The surface covered by this antibody Fv consists of helical stretches and adjoining loops on a DUF732 domain-containing protein from Burkholderiaceae. It mixes charged side chains with nonpolar ones and runs almost to the target's C terminus. All structures and binding effects described here are predictions, and none has been measured.

Target sequence: MQINRTLFALTAIVMASTAIAQTPAGIPQTVSPDQYQSMPPAERQIYVAGVLDADRVLFQQTQPVFAACLNRVTLAQATDVIDKGLPTLKPELRASMPLAVHNALIEACDRGGYKMP

Starting design: VH: EVQLQQSGAELVRPGASVKLSCTASGFTDPILAMHWVKQRPEQGLEWIGRISINDDLTEYDPSFQGKATITADTSSNTAYLELSSLTSEDTAVYYCTRMGDTIYHAFAYWGQGTSVTVSS VL: DIQMTQSPASLSASVGETVTITCRASGNIDNKLAWYQQKQGKSPQLLVYNANNLADGVPSRFSGSGSGTQYSLKINSLQPEDFGSYYCQHGYSSYPYTFGGGTKLEVK

Numbering is sequential along each chain, and binder positions are marked heavy or light. Each variant is built on and compared with the reference, the best design so far, which is initially the starting design.

## Variant 1: Heavy 99

Problem: Heavy Met99, in CDR-H3, packs against target Arg111. What does an opposing charge, heavy Met99Asp, do here?

Solution: The variant ranks about the same, so the reference stays. The aspartate keeps the packing and adds a salt bridge to Arg111, but hydrogen bonds from heavy Thr28 and Asp101 disappear. The gain and the losses may cancel.

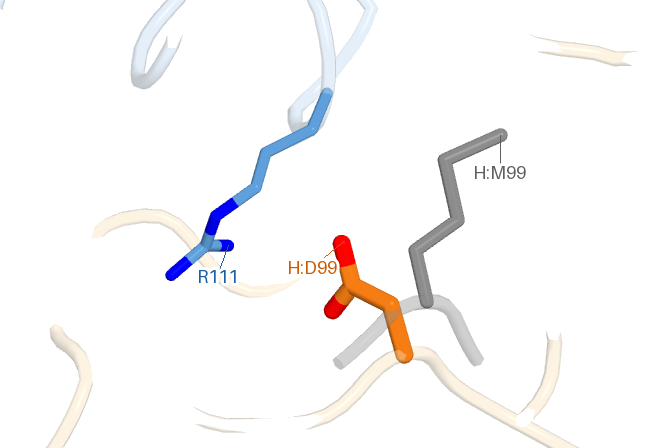
Heavy Met99Asp beside target Arg111, with the old side chain gray, the new one orange and the target blue. The close-ups each come from a single predicted structure, whose polar contacts are dashed; a bond that most other predictions lack is treated as absent in the text.

## Variant 2: Heavy 28 and 100

Problem: Heavy Thr28, in CDR-H1, hydrogen-bonds to target Lys84, while the backbone of heavy Gly100 bonds to target Arg111. How does heavy Thr28Pro/Gly100Gln fare?

Solution: It ranks far lower, and no reliable bound structure emerges. Proline lacks threonine's hydroxyl, and glutamine restricts the backbone more than glycine does, so either could be responsible.

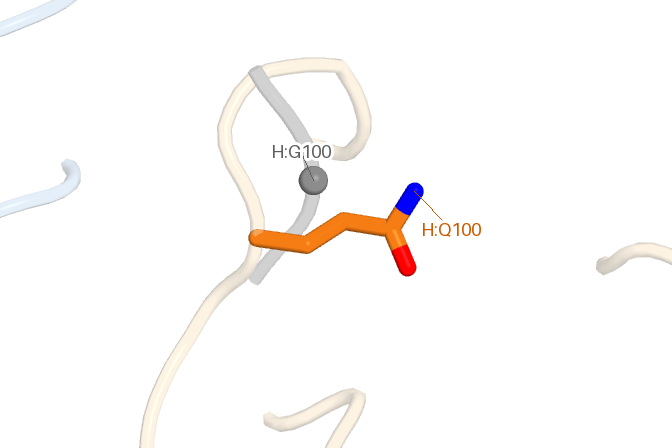
Heavy Gly100Gln, with no target residue near enough to be drawn.

## Variant 3: Heavy 54 and 103

Problem: Heavy Asn54, in CDR-H2, hydrogen-bonds to the backbone of target Cys69 and, through its own backbone, to target Arg72. Heavy Ile103 grazes target Arg111. What follows from heavy Asn54Gly/Ile103Pro?

Solution: Predicted affinity rises, and this becomes the reference. The glycine only brushes Arg72 and the proline has no consistent target contact, so contacts do not explain the gain. Either change may help its loop take a suitable shape.

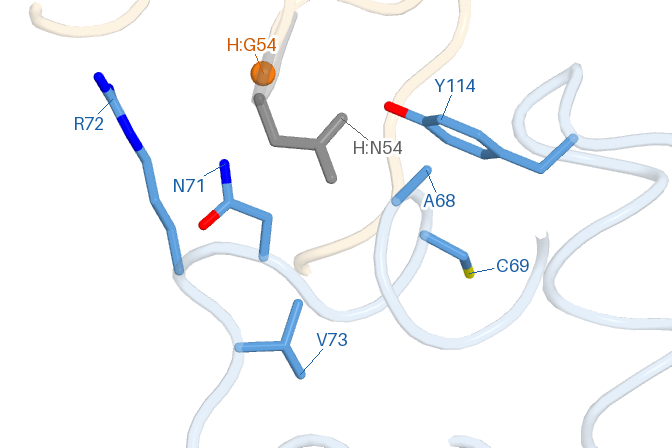
Heavy Asn54Gly near target Cys69, Asn71, Arg72 and Tyr114.

## Variant 4: Heavy 28 and 29

Problem: Heavy Thr28 bonds to target Lys84, and heavy Asp29 now skims target Val81. What happens with heavy Thr28Val/Asp29Asn?

Solution: Computed binding goes down sharply. The valine only grazes target Gln77, the asparagine still skims Val81, and heavy Arg50 loses its bond to target Gly113. Valine resembles threonine without the hydroxyl, which suggests the Lys84 bond matters, though removing the neighboring charge may also count.

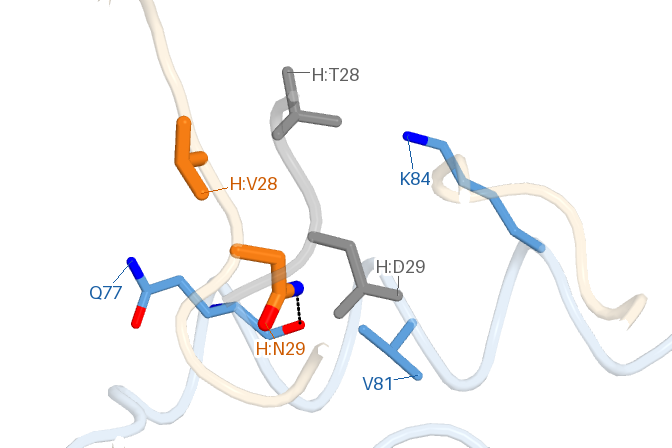
Heavy Thr28Val/Asp29Asn with target Gln77, Val81 and Lys84.

## Variant 5: Heavy 53 and 99

Problem: Heavy Ile53 has no lasting target contact, and heavy Met99 lies against target Arg111. Where does heavy Ile53Pro/Met99Leu rank?

Solution: It ranks higher and becomes the reference. The leucine keeps the Arg111 packing, and the proline lightly touches target Arg72, Gly112 and Tyr114. Heavy Gly54 gains a backbone bond to target Asn71 and heavy Ile31 reaches target Val81, although light Tyr95 and Tyr97 release target Lys115. Proline may organize CDR-H2, but leucine's share cannot be separated.

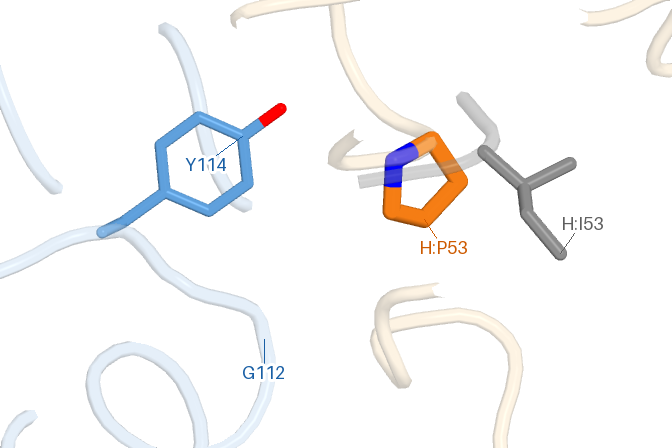
Heavy Ile53Pro beside target Gly112 and Tyr114.

## Variant 6: Heavy 105

Problem: Heavy His105 packs against target Asp110 and Arg111 and hydrogen-bonds to Asp110. What is the effect of a different ring, heavy His105Phe?

Solution: The modelled interaction gets weaker. Phenylalanine retains both packing contacts but cannot make the hydrogen bond. Since this is the only change, the likely lesson is that this acidic spot prefers a polar partner.

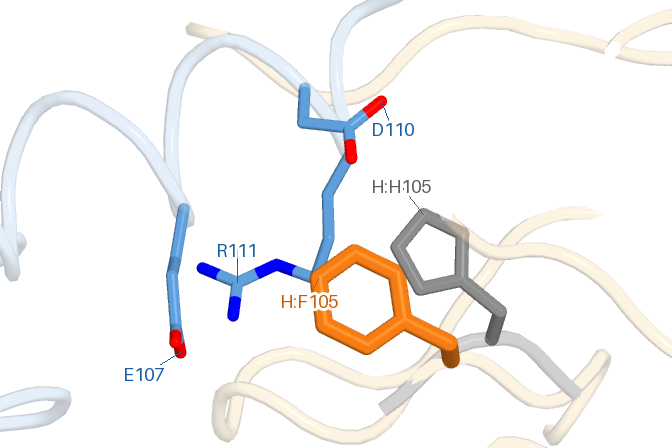
Heavy His105Phe with target Glu107, Asp110 and Arg111.

## Variant 7: Heavy 100 and 103

Problem: The backbone of heavy Gly100 bonds to target Arg111, and heavy Pro103 now rests on target Thr88. How does heavy Gly100Asp/Pro103Tyr compare?

Solution: Predicted affinity falls. The aspartate hardly touches Arg111, the backbone bond is gone, and the tyrosine only skims Thr88. CDR-H3 may depend on the backbone shapes that glycine and proline favor.

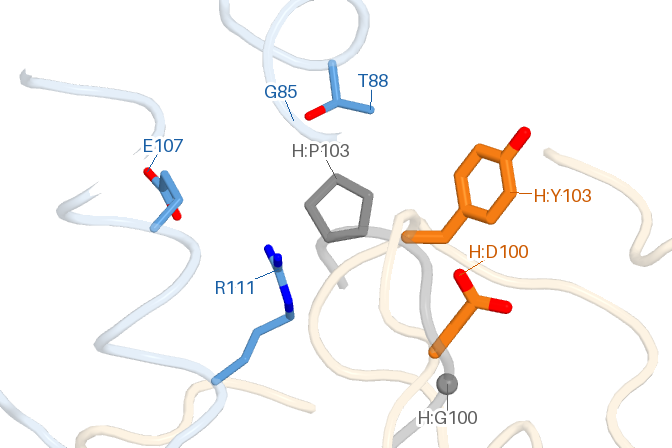
Heavy Gly100Asp/Pro103Tyr near target Thr88, Glu107 and Arg111.

## Variant 8: Heavy 54 and 103

Problem: Heavy Gly54 makes backbone bonds to target Asn71 and Tyr114, while heavy Pro103 meets target Thr88. What comes of heavy Gly54Val/Pro103Asp?

Solution: The variant ranks much lower. Valine packs against Asn71 and keeps only the Tyr114 bond, heavy Asp55 loses its backbone bond to Tyr114, and the new aspartate finds no steady partner. A branched side chain may distort CDR-H2, though losing the proline could matter as much.

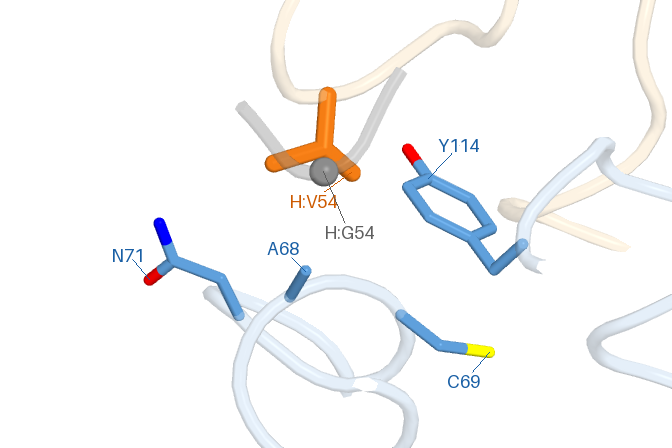
Heavy Gly54Val near target Ala68, Cys69, Asn71 and Tyr114.

## Variant 9: Heavy 31 and light 93

Problem: Heavy Ile31 nestles among target Cys69, Val81 and Ala108, and light Ser93, in CDR-L3, grazes target Asp110 and Lys115. What do heavy Ile31Tyr/light Ser93Tyr do together?

Solution: Computed binding goes far down, with no trustworthy placement on the target. A large, polar-tipped ring may not suit the nonpolar site that isoleucine occupies, but the light change remains a possible cause.

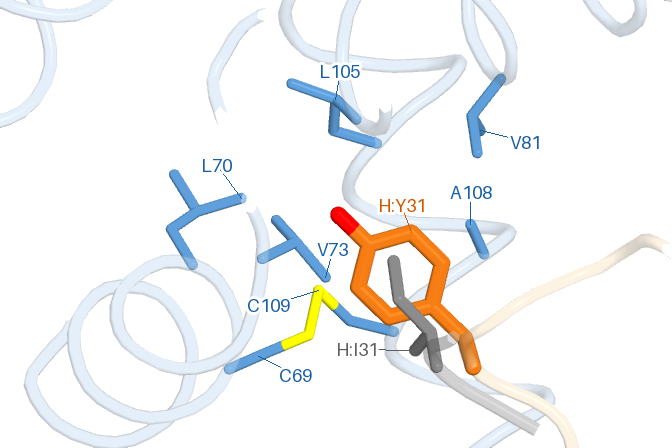
Heavy Ile31Tyr among target Cys69, Val73, Val81 and Ala108.

## Variant 10: Heavy 50 and 103

Problem: Heavy Arg50 packs against target Gly113, close to the like charge of target Lys115, and heavy Pro103 touches target Thr88. What is the result of heavy Arg50Thr/Pro103Trp?

Solution: Predicted affinity falls steeply, and the bound arrangement is uncertain. Any relief of repulsion is presumably outweighed by losing arginine's reach, by putting a bulky ring in proline's place, or by both.

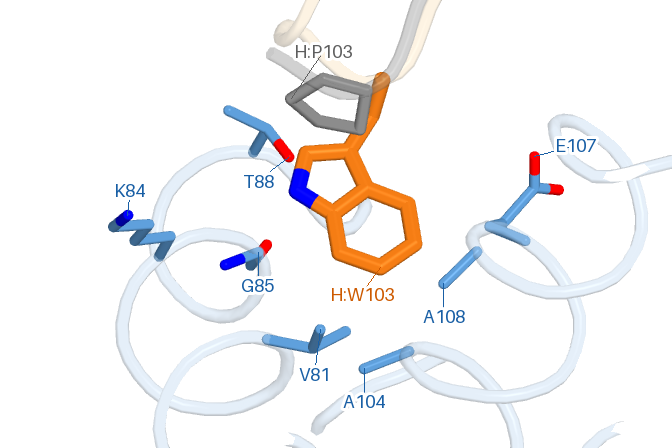
Heavy Pro103Trp near target Lys84, Gly85, Thr88 and Glu107.

## Variant 11: Heavy 101 and 103

Problem: Heavy Asp101 makes only slight contact with target Arg111, and heavy Pro103 sits against target Thr88. Which way does heavy Asp101Tyr/Pro103Glu move the ranking?

Solution: It ranks lower. The tyrosine packs against target Val81 and Lys84 and bonds to the Val81 backbone, but the glutamate has no stable contact. Arg111 also loses its salt bridge with heavy Asp29 and its bond with heavy Gly100. The new contacts apparently fail to offset the wider disturbance.

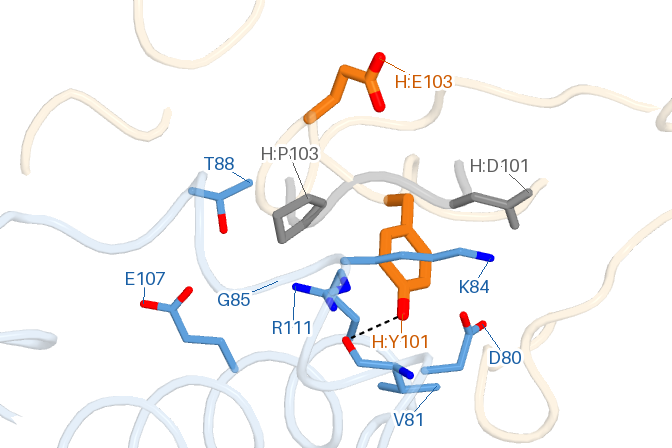
Heavy Asp101Tyr/Pro103Glu with target Val81, Lys84, Thr88 and Arg111.

## Variant 12: Heavy 29 and 54

Problem: In this reference, heavy Asp29 forms a salt bridge with target Arg111, and heavy Gly54 bonds to target Asn71 and Tyr114. How does the more hydrophobic heavy Asp29Ile/Gly54Trp behave?

Solution: The modelled interaction gets much weaker. Isoleucine merely brushes target Asp80 and Val81, while tryptophan packs against target Arg72 without either of glycine's backbone bonds. Bulk may keep CDR-H2 from seating closely, and the missing charge could add to the cost.

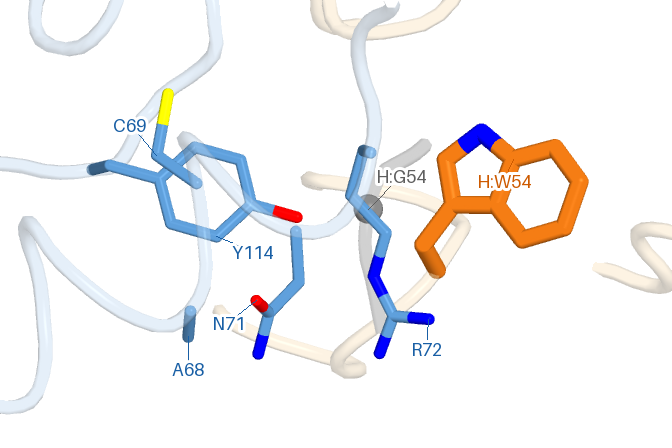
Heavy Gly54Trp beside target Cys69, Asn71, Arg72 and Tyr114.

## Variant 13: Heavy 31 and 103

Problem: Heavy Ile31 contacts target Cys69, Val81 and Ala108, and heavy Pro103 contacts target Thr88. What about heavy Ile31Val/Pro103Asp?

Solution: This variant ranks far lower and yields no dependable complex. Valine, one carbon shorter, may underfill the nonpolar site. However, heavy Pro103Asp also appears in variant 8, so valine cannot take the blame alone.

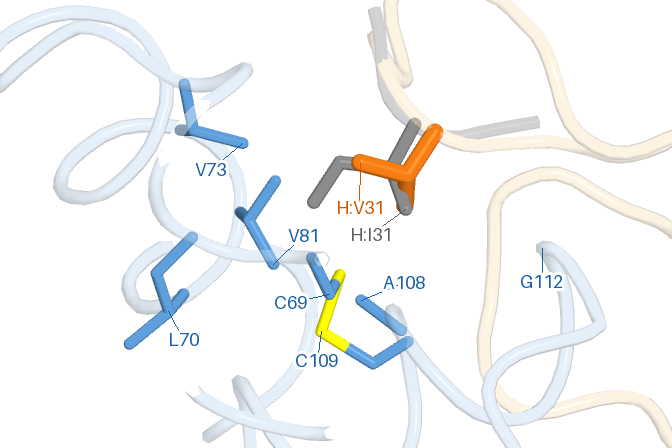
Heavy Ile31Val among target Cys69, Val73, Val81 and Ala108.

## Variant 14: Heavy 32 and 99

Problem: Heavy Leu32 lightly touches target Arg111 and Gly112, and heavy Leu99 packs against Arg111. What does heavy Leu32Ala/Leu99Ile bring?

Solution: Computed binding goes down a long way, although both positions keep their contacts. Elsewhere, despite a couple of new contacts, heavy Ile31 leaves target Val81 and heavy Gly54 loses its backbone bonds. The leucines may support the loops from within, an effect that direct contacts would miss.

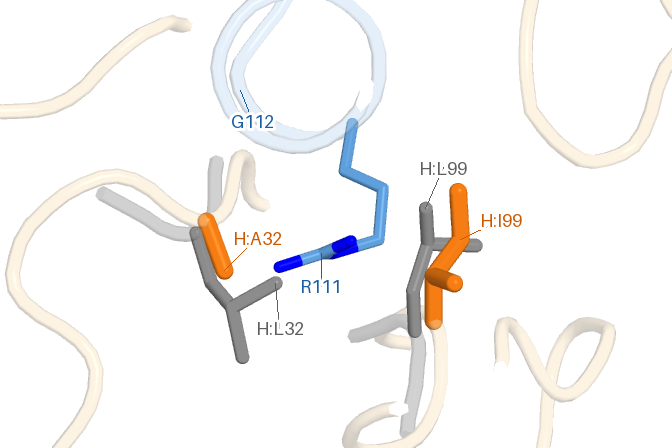
Heavy Leu32Ala/Leu99Ile next to target Arg111 and Gly112.

## Variant 15: Heavy 31 and 52

Problem: Heavy Ile31 lies against target Cys69, Val81 and Ala108. Heavy Ser52 bonds to the backbone of target Gly112 and packs against target Tyr114. How does heavy Ile31Met/Ser52Tyr rank?

Solution: It ranks far lower, with no convincing bound structure. Methionine may match the site's shape less well than isoleucine, and tyrosine may be too large for serine's close approach. Either would be a plausible cause.

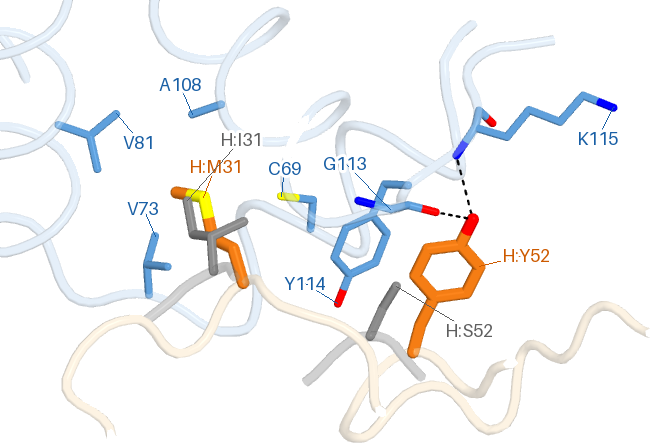
Heavy Ile31Met/Ser52Tyr with target Cys69, Val81, Ala108 and Tyr114.

## Variant 16: Heavy 100 and light 93

Problem: Heavy Gly100 bonds through its backbone to target Arg111, and light Ser93 skims target Asp110 and Lys115. What happens with heavy Gly100Trp/light Ser93His?

Solution: Predicted affinity falls. Histidine makes the same faint contacts as serine, while tryptophan loses the backbone bond and only grazes Arg111. Together with variant 7, this points toward the glycine, without isolating it.

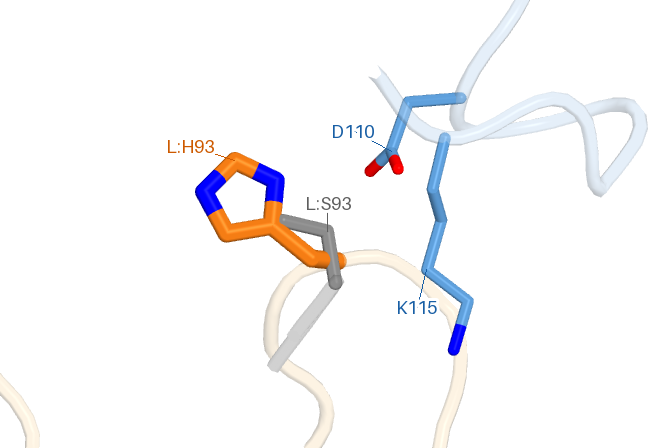
Light Ser93His near target Asp110 and Lys115.

## Variant 17: Heavy 57

Problem: Heavy Leu57, in CDR-H2, packs against target Tyr114. What does the polar heavy Leu57Asn do?

Solution: The modelled interaction gets stronger, and the change is kept. Asparagine itself has no steady target contact. Heavy Ala33 gains a backbone bond to target Arg111, light Tyr95 regains target Lys115, and heavy Asp29 trades its Arg111 salt bridge for packing against target Val81. Heavy Arg50's repulsion with Lys115 disappears, as does heavy Glu59's salt bridge to it. The benefit may come from the binder settling differently.

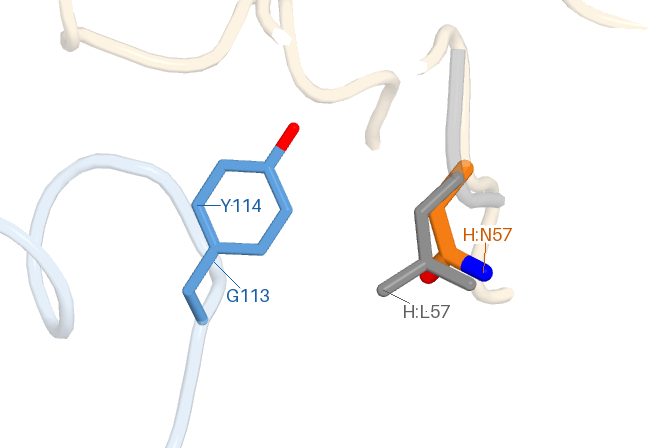
Heavy Leu57Asn beside target Gly113 and Tyr114.

## What the predictions favor

The best design carries heavy Ile53Pro/Asn54Gly/Leu57Asn/Met99Leu/Ile103Pro. It ranks far higher than the start, and its predicted interface is moderately confident.

Final design: VH: EVQLQQSGAELVRPGASVKLSCTASGFTDPILAMHWVKQRPEQGLEWIGRISPGDDNTEYDPSFQGKATITADTSSNTAYLELSSLTSEDTAVYYCTRLGDTPYHAFAYWGQGTSVTVSS VL: DIQMTQSPASLSASVGETVTITCRASGNIDNKLAWYQQKQGKSPQLLVYNANNLADGVPSRFSGSGSGTQYSLKINSLQPEDFGSYYCQHGYSSYPYTFGGGTKLEVK

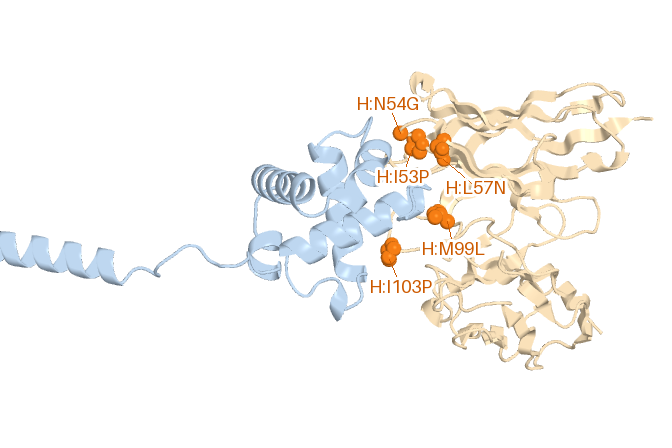
The final complex, with the target pale blue, the binder pale orange and the side chains that differ from the start as orange spheres.

The predictions favor a close fit along target Arg111 to Lys115. Heavy Leu32 and Leu99 pack against Arg111, heavy Ala33, Arg50 and Ser52 hydrogen-bond to the target backbone, heavy Asp55 holds Tyr114, and light Tyr95 and Tyr97 meet Lys115. Proline and glycine at heavy 53 and 54 suit backbone bonding around target Asn71 and Arg72, with heavy Asp56 supplying a salt bridge to Arg72.

On the helical side, they favor a hydroxyl at heavy 28 for target Lys84, isoleucine at heavy 31 for target Cys69 and Ala108, and glycine and proline at heavy 100 and 103. Most of these preferences come from paired changes and remain tentative. Single changes give firmer support to asparagine over leucine at heavy 57 and histidine over phenylalanine at heavy 105, where the final hydrogen bond goes to target Glu107.

The predictions argue against bulk at heavy 52, 54 and 100, against resizing heavy 31 or replacing the heavy leucines at 32 and 99 together, and against assuming that an extra salt bridge or aromatic contact will improve the fit.